Scientist: The target is a DUF6922 domain-containing protein from Bacillota, or possibly one domain of it: MKKTIPERFKIYFWDVNIDEIDLEKHKRFVIERILNYGDHQALFWLKENYDETMIKEAVKKSRNLTRKTARFWQAYFNLSEEEMRCFTKF

The starting nanobody, numbered sequentially along its chain, is: QVQLQESGGGLVQAGGSLRLSCAASGTIDSIDIMGWYRQAPGKERELVAGISSDGGAGYADSVKGRFTISRDNAKNTVYLQMNSLKPEDTAVYYCAVVTVSRGPFVERYLYWGQGTQVTVSS

Folding the sequences together gives this model.
Amino acid sequence: MKKTIPERFKIYFWDVNIDEIDLEKHKRFVIERILNYGDHQALFWLKENYDETMIKEAVKKSRNLTRKTARFWQAYFNLSEEEMRCFTKF
Amino acid sequence: QVQLQESGGGLVQAGGSLRLSCAASGTIDSIDIMGWYRQAPGKERELVAGISSDGGAGYADSVKGRFTISRDNAKNTVYLQMNSLKPEDTAVYYCAVVTVSRGPFVERYLYWGQGTQVTVSS
């Protein structure tokens, strides 16, 4: 069965057509959005749907995390600044 | 500790207009996203429109061109201007607000209003 984003979390995707979001195809986007905007229940849902390796890869490769979000997840995953695209210029 | 007070619902004939308001009060550091959901009888609650603090807005396809969301950041208030109303727009409309706390960890909380009835007669 195809999983969808729960209705109560669709507010975090206010600016896109949520019915076109596929949780596998668009996993990076979904992870980034919830890390930046989601409440505690949204984060719990995220961890139930994506394993920690997928979330960690999104943290490392994203350029779209806010500074505060990036610093929190850097500490959570014990990452260096060189490992994260949010903190590298080149 | 955030209260949402909705107003502006009511009964209107098809083709008419209503303007909903939702004011957030209480202990608020800042508000990231404000929005409107609706729930018609026998249906799931659905997102109608949302707006970020910088004014970026998005709409469900069913209301594009008829509804306009706006916000007044100084008053922590979100508005939904509903024009060209149809019987299909009949629903309870709920305000939703995502707050952001200060601190070393960014904590967000989703709050809901109690809902205001909009009824569009043919």

Colleague: The structures and the effects on binding are all computed, not measured, so they may be mistaken.

Scientist: The first round is Val98Phe, in the binder's CDR3. The valine rests against the target's Ile11 and Tyr12. What happens with a ring there?

Colleague: Computed binding goes down sharply, and the variant has no reliable placement on the target. The short, branched valine probably fills a tight space that cannot hold a phenyl ring.

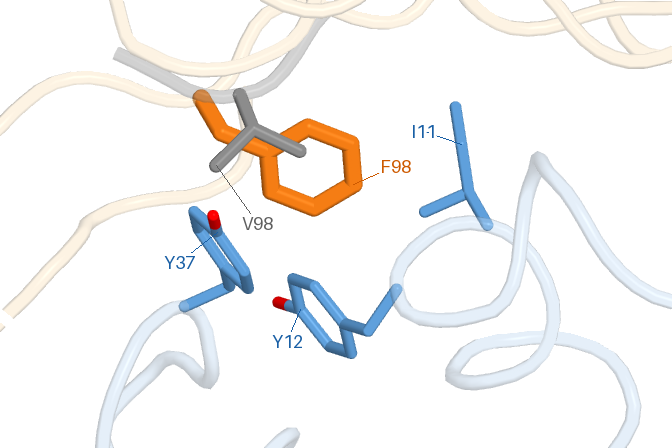
Val98Phe near the target's Ile11, Tyr12 and Tyr37, with the old side chain in gray, the new one in orange and target residues in blue. Here and below, any dashes link polar atoms that lie close in one sampled model; a bond that most other predictions lack is treated as absent in the text.

Scientist: What about Ile51Val in CDR2? The isoleucine only grazes the target's Trp14.

Colleague: It ranks about level with the starting design, which remains the current lead. Valine grazes Trp14 too, so the missing carbon seems to matter little to the interface.

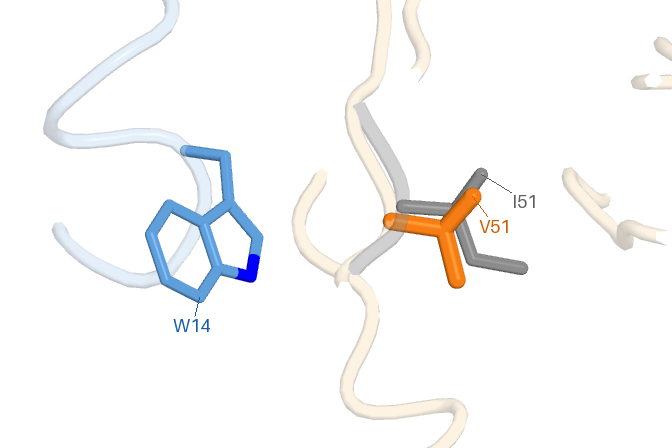
Ile51Val near the target's Trp14.

Scientist: In CDR3, Phe105 lies against the target's Phe72. How does Phe105Met do?

Colleague: The ranking hardly moves, and the change is not kept. Methionine makes only faint contact with Phe72, which suggests that the pairing of the two rings contributes little.

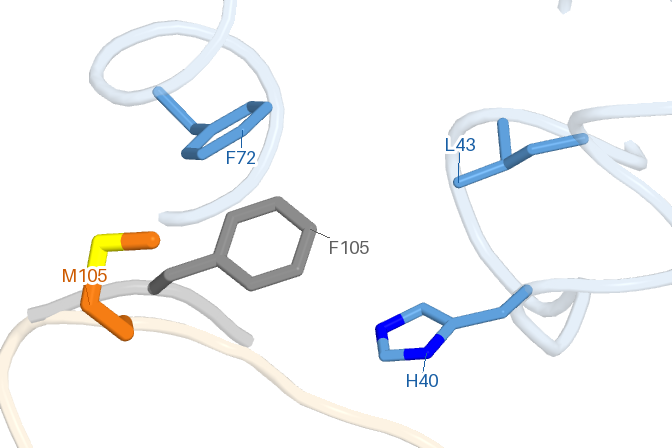
Phe105Met with the target's His40, Leu43 and Phe72.

Scientist: Arg102Glu reverses a charge in CDR3, where the arginine brushes the target's Lys68. Does that matter?

Colleague: Computed binding is essentially unchanged, so Arg102 stays. An acid might be expected to attract the lysine, but the glutamate forms no lasting contact with the target. Opposite charges help little unless the structure holds them together.

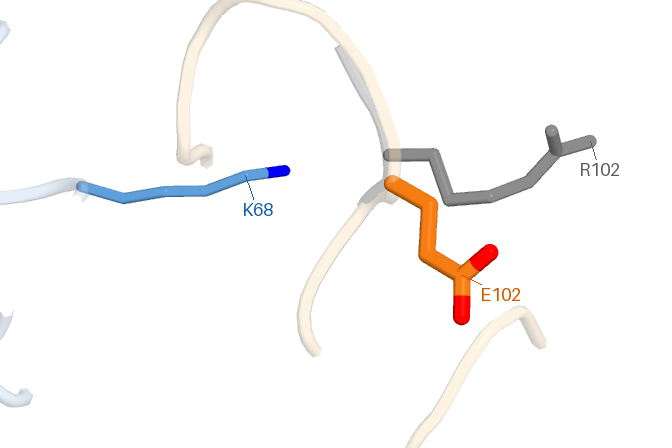
Arg102Glu near the target's Lys68.

Scientist: Tyr109Phe removes a hydroxyl from a CDR3 residue that lightly touches the target's Asp39. Any effect?

Colleague: The two are about equal by the score, and the tyrosine is retained. Phenylalanine touches Asp39 just as lightly, so the hydroxyl apparently does little for the interface.

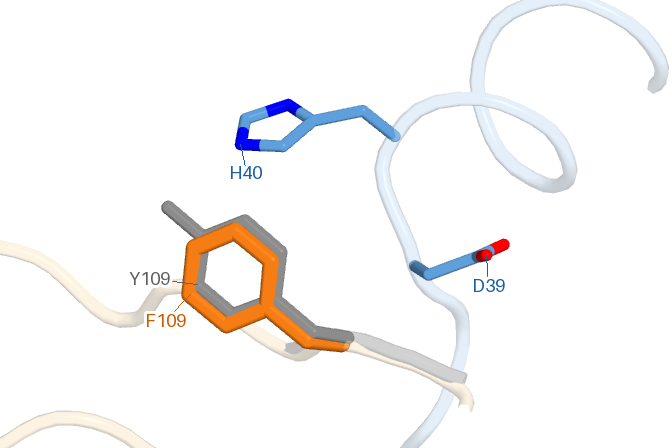
Tyr109Phe with the target's Asp39 and His40.

Scientist: The binder's Ile33, in CDR1, nestles among the target's Ile11, Tyr12, Trp14 and Tyr37. What does Ile33Trp do?

Colleague: It is expected to be a much weaker binder, and no convincing complex emerges. Tryptophan suits aromatic neighbours chemically, but isoleucine probably fills this space already, leaving no room for a double ring.

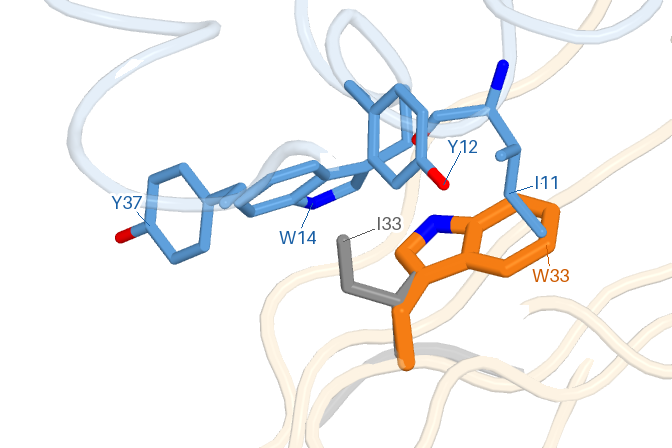
Ile33Trp, laid onto the earlier design's pose, with the target's Ile11, Tyr12, Trp14 and Tyr37.

Scientist: And Leu110His in CDR3? The leucine skims the target's Arg8, Ile11, Tyr12 and Asp39.

Colleague: That outperforms the starting design in silico and becomes the current lead. The histidine settles against Arg8. Elsewhere, the binder's Val106 gains contact with the target's Phe72, and its Arg108 now leans on Asn36 and leaves Asp39, while its Trp112 loses Arg8. A flat, polar ring may suit this partly charged spot better than leucine, though the shifts along the loop could also contribute.

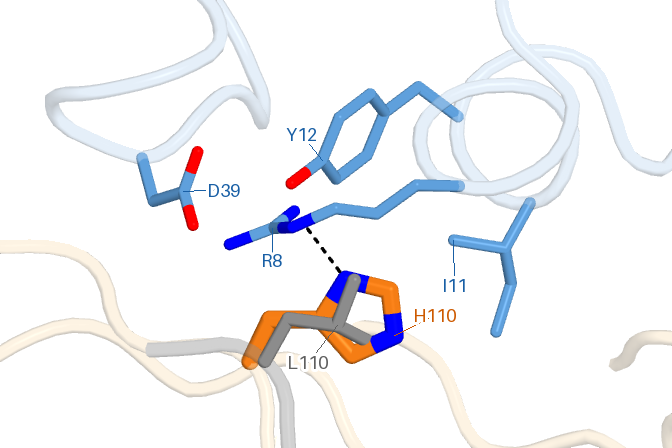
Leu110His with the target's Arg8, Ile11, Tyr12 and Asp39.

Scientist: With His110 in place, how does Val98Met fare? The valine still sits against the target's Ile11 and Tyr12.

Colleague: It ranks far lower than the current lead. Methionine keeps Tyr12 but loses Ile11, and a new contact between the binder's framework Tyr37 and the target's Glu7 does not compensate. Taken with the phenylalanine result, this suggests that the site needs a compact shape, and that a longer side chain fits badly even when flexible.

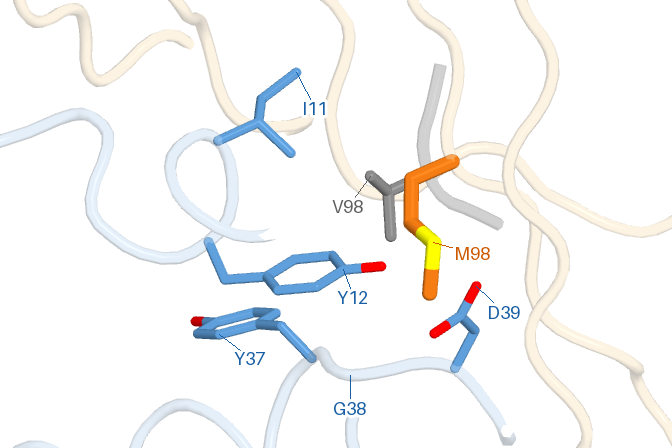
Val98Met with the target's Ile11, Tyr12, Tyr37, Gly38 and Asp39.

Scientist: Ile33Phe puts a single ring where the binder's isoleucine meets the target's Ile11, Tyr12, Trp14 and Tyr37. What comes of it?

Colleague: It underperforms badly in silico and, like the tryptophan variant, finds no dependable position on the target. Both rings are probably too broad and rigid for the space that isoleucine occupies.

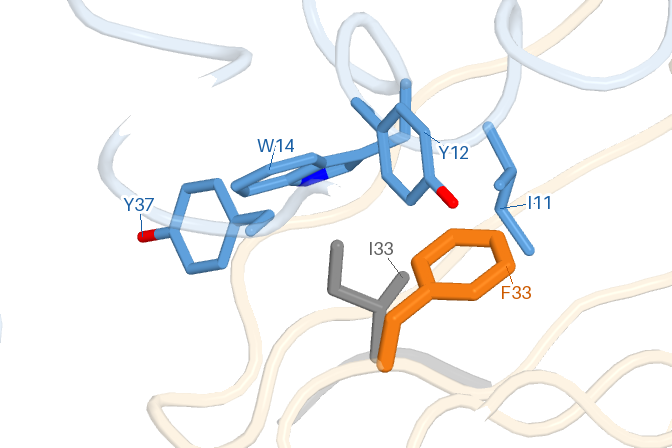
Ile33Phe, laid onto the earlier design's pose, with the target's Ile11, Tyr12, Trp14 and Tyr37.

Scientist: Gly56 in CDR2 hydrogen-bonds to the target's Trp14 through its backbone. What about Gly56Arg?

Colleague: Computed binding goes up, and Arg56 joins His110 in the current lead. The backbone bond survives, while the new side chain lies along the target's Asp15 and forms a salt bridge with it. It also comes near the target's positively charged Arg33, but the pairing with Asp15 seems to outweigh any repulsion.

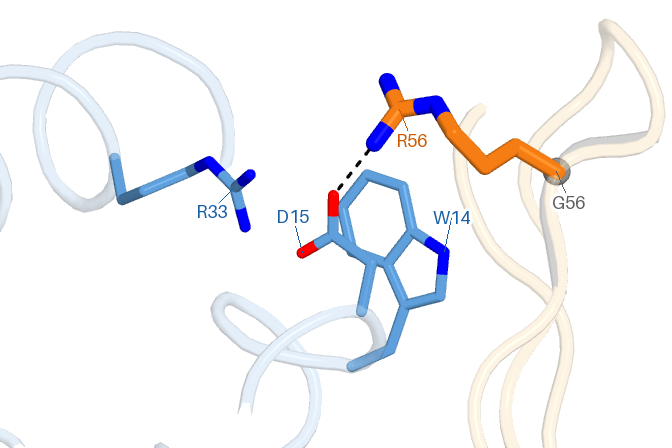
Gly56Arg with the target's Trp14, Asp15 and Arg33.

Scientist: Also in CDR2, Gly50 makes slight contact with the target's Trp14. How does Gly50Ser compare?

Colleague: It is far inferior by the score, with no trustworthy binding arrangement. The glycine's faint contact doesn't explain so large a drop. Its value may lie in the room it leaves for the target, or in a backbone shape that other residues adopt less easily.

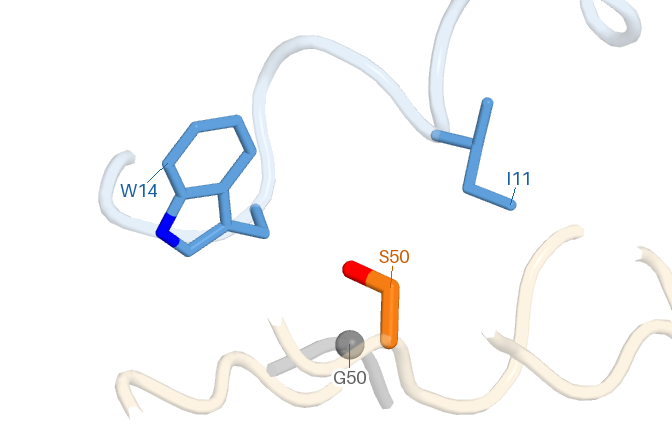
Gly50Ser near the target's Ile11 and Trp14.

Scientist: Val100Thr swaps a methyl for a hydroxyl in CDR3, where the valine just reaches the target's Lys68. What is the result?

Colleague: This one is expected to be a stronger binder, so Thr100 is carried forward with Arg56 and His110. The threonine sits more closely against Lys68, and the binder's Arg108 gains a hydrogen bond to the backbone of the target's Leu35. Threonine keeps the branched shape while adding polarity, which may suit the lysine and help the loop settle.

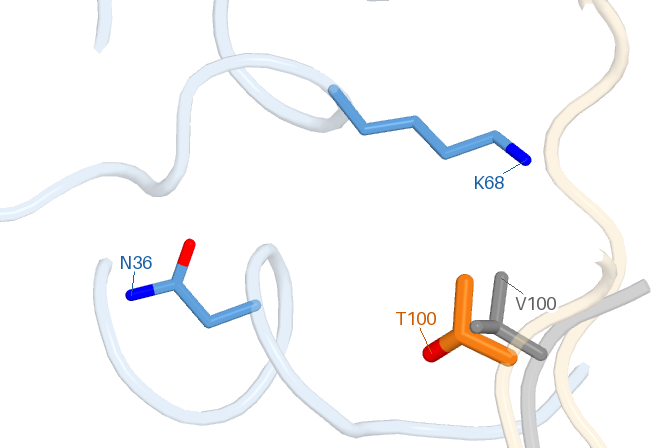
Val100Thr with the target's Asn36 and Lys68.

Scientist: That Arg108 now hydrogen-bonds to the target's Thr69 and to the backbone of Leu35 and Asn36, and it presses on the target's Asn36, Tyr37 and Gly38. What does Arg108Val do?

Colleague: Computed binding goes down steeply. Valine touches the target's Tyr37, Gly38 and Asp39, but the hydrogen bonds are gone. The arginine probably anchors CDR3 by reaching backbone carbonyls with its charged tip, something a short hydrocarbon cannot do.

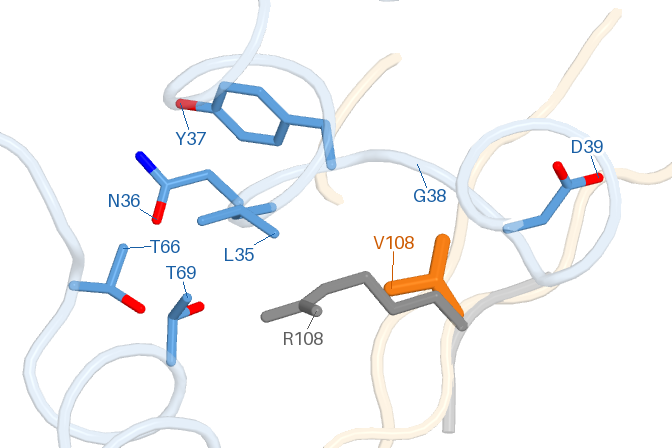
Arg108Val with the target's stretch from Leu35 to Asp39, along with Thr66 and Thr69.

Scientist: Ser52 in CDR2 rests on the target's Trp14. How does Ser52Arg turn out?

Colleague: It ranks lower, so the serine stays. Arginine keeps the Trp14 contact and hydrogen-bonds to the target's Tyr37, and the binder's His110 gains a hydrogen bond to Tyr12. The binder's Arg56 also moves away from the target's Arg33. All that sounds helpful, but the binder's Ile33 loses its contact with Tyr12. The larger residue may disturb the central hydrophobic fit by more than the new bonds repay.

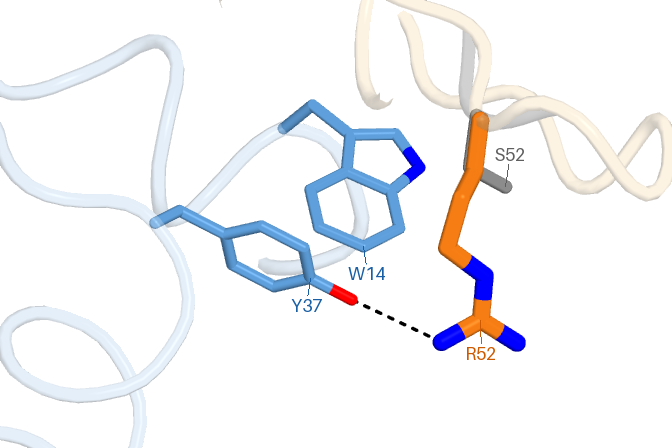
Ser52Arg with the target's Trp14 and Tyr37.

Scientist: What of Gly50Asn, at the CDR2 glycine that sits at the edge of the target's Trp14?

Colleague: It is expected to be a far weaker binder than the current lead, and the complex cannot be modelled with confidence. Serine and asparagine both fare poorly, so there may be no room for a side chain here, although both are polar and that could also play a part.

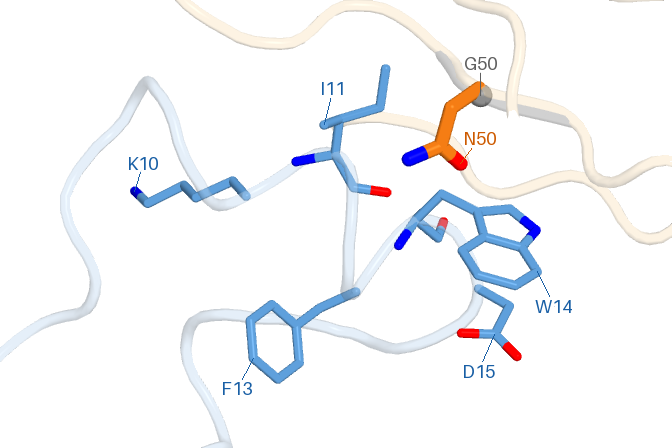
Gly50Asn, laid onto the earlier design's pose, with the target's Lys10, Ile11, Phe13, Trp14 and Asp15.

Scientist: In the current lead, the backbone of the binder's Phe105 hydrogen-bonds to the target's Lys68. What happens with Phe105Val?

Colleague: Computed binding holds about steady, and the change is not adopted. Valine only brushes Lys68, without that bond, so neither the ring nor this particular hydrogen bond looks essential.

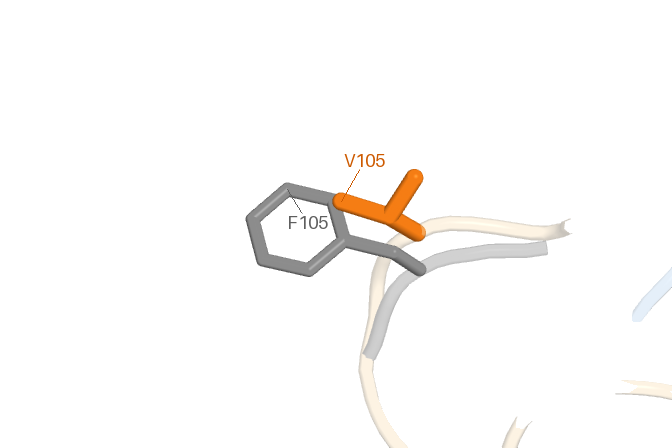
Phe105Val, with no target residue close enough to be drawn.

Scientist: And Phe105Asn, a polar replacement for that same residue with its backbone bond to the target's Lys68?

Colleague: It ranks about the same, and the phenylalanine stays. Asparagine keeps the backbone bond to Lys68. Since methionine, valine and asparagine all make little difference, the side chain at this position probably matters little to the interface.

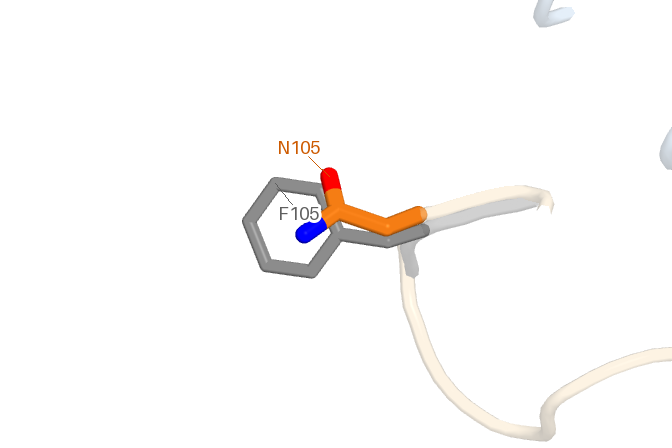
Phe105Asn, with no target residue near enough to be shown.

Scientist: Which design comes out best overall?

Colleague: The one carrying Gly56Arg+Val100Thr+Leu110His. It ranks far higher than the start, and its interface is predicted with confidence. Its sequence is: QVQLQESGGGLVQAGGSLRLSCAASGTIDSIDIMGWYRQAPGKERELVAGISSDGRAGYADSVKGRFTISRDNAKNTVYLQMNSLKPEDTAVYYCAVVTTSRGPFVERYHYWGQGTQVTVSS

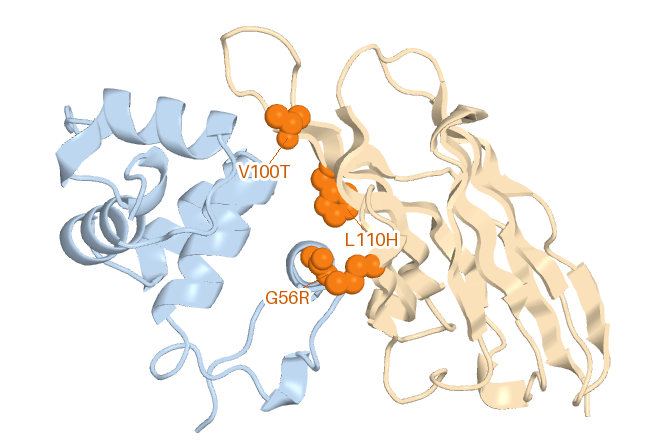
The whole final complex, with the target in pale blue, the binder in pale orange and the side chains that differ from the start as orange spheres.

Scientist: So what does this target want from a binder?

Colleague: The predictions favor a close, compact fit against the target's Ile11, Tyr12, Trp14 and Tyr37. That means branched hydrophobic residues like the binder's Ile33 and Val98, glycine at 50 and a small residue like serine at 52. The binder's framework also takes part, though it is never varied here: its Tyr37 and Leu47 both meet the target's Ile11, and the tyrosine hydrogen-bonds to the backbone of Glu7, Arg8 and Ile11.

Around that centre, the predictions favor polar side chains with a partner in reach. The binder's Arg108 bonds to the target's Thr69 and the backbone of Leu35 and Asn36, and Arg56 pairs with Asp15. His110 lies against the target's Arg8 and, in the final model, hydrogen-bonds to it. Thr100 meets the target's Lys68, which also bonds to the CDR3 backbone.

Scientist: And what should a designer avoid?

Colleague: The predictions argue against aromatic rings at binder position 33, larger side chains at 52 and 98, replacing Gly50, and trading Arg108 for a short hydrophobic residue. Positions 51, 102, 105 and 109 accept the changes tried but gain nothing from them. Every improvement comes where the old residue has only a faint or backbone contact, so the predictions favor preserving the tight centre and adding well-placed polar side chains around its edge.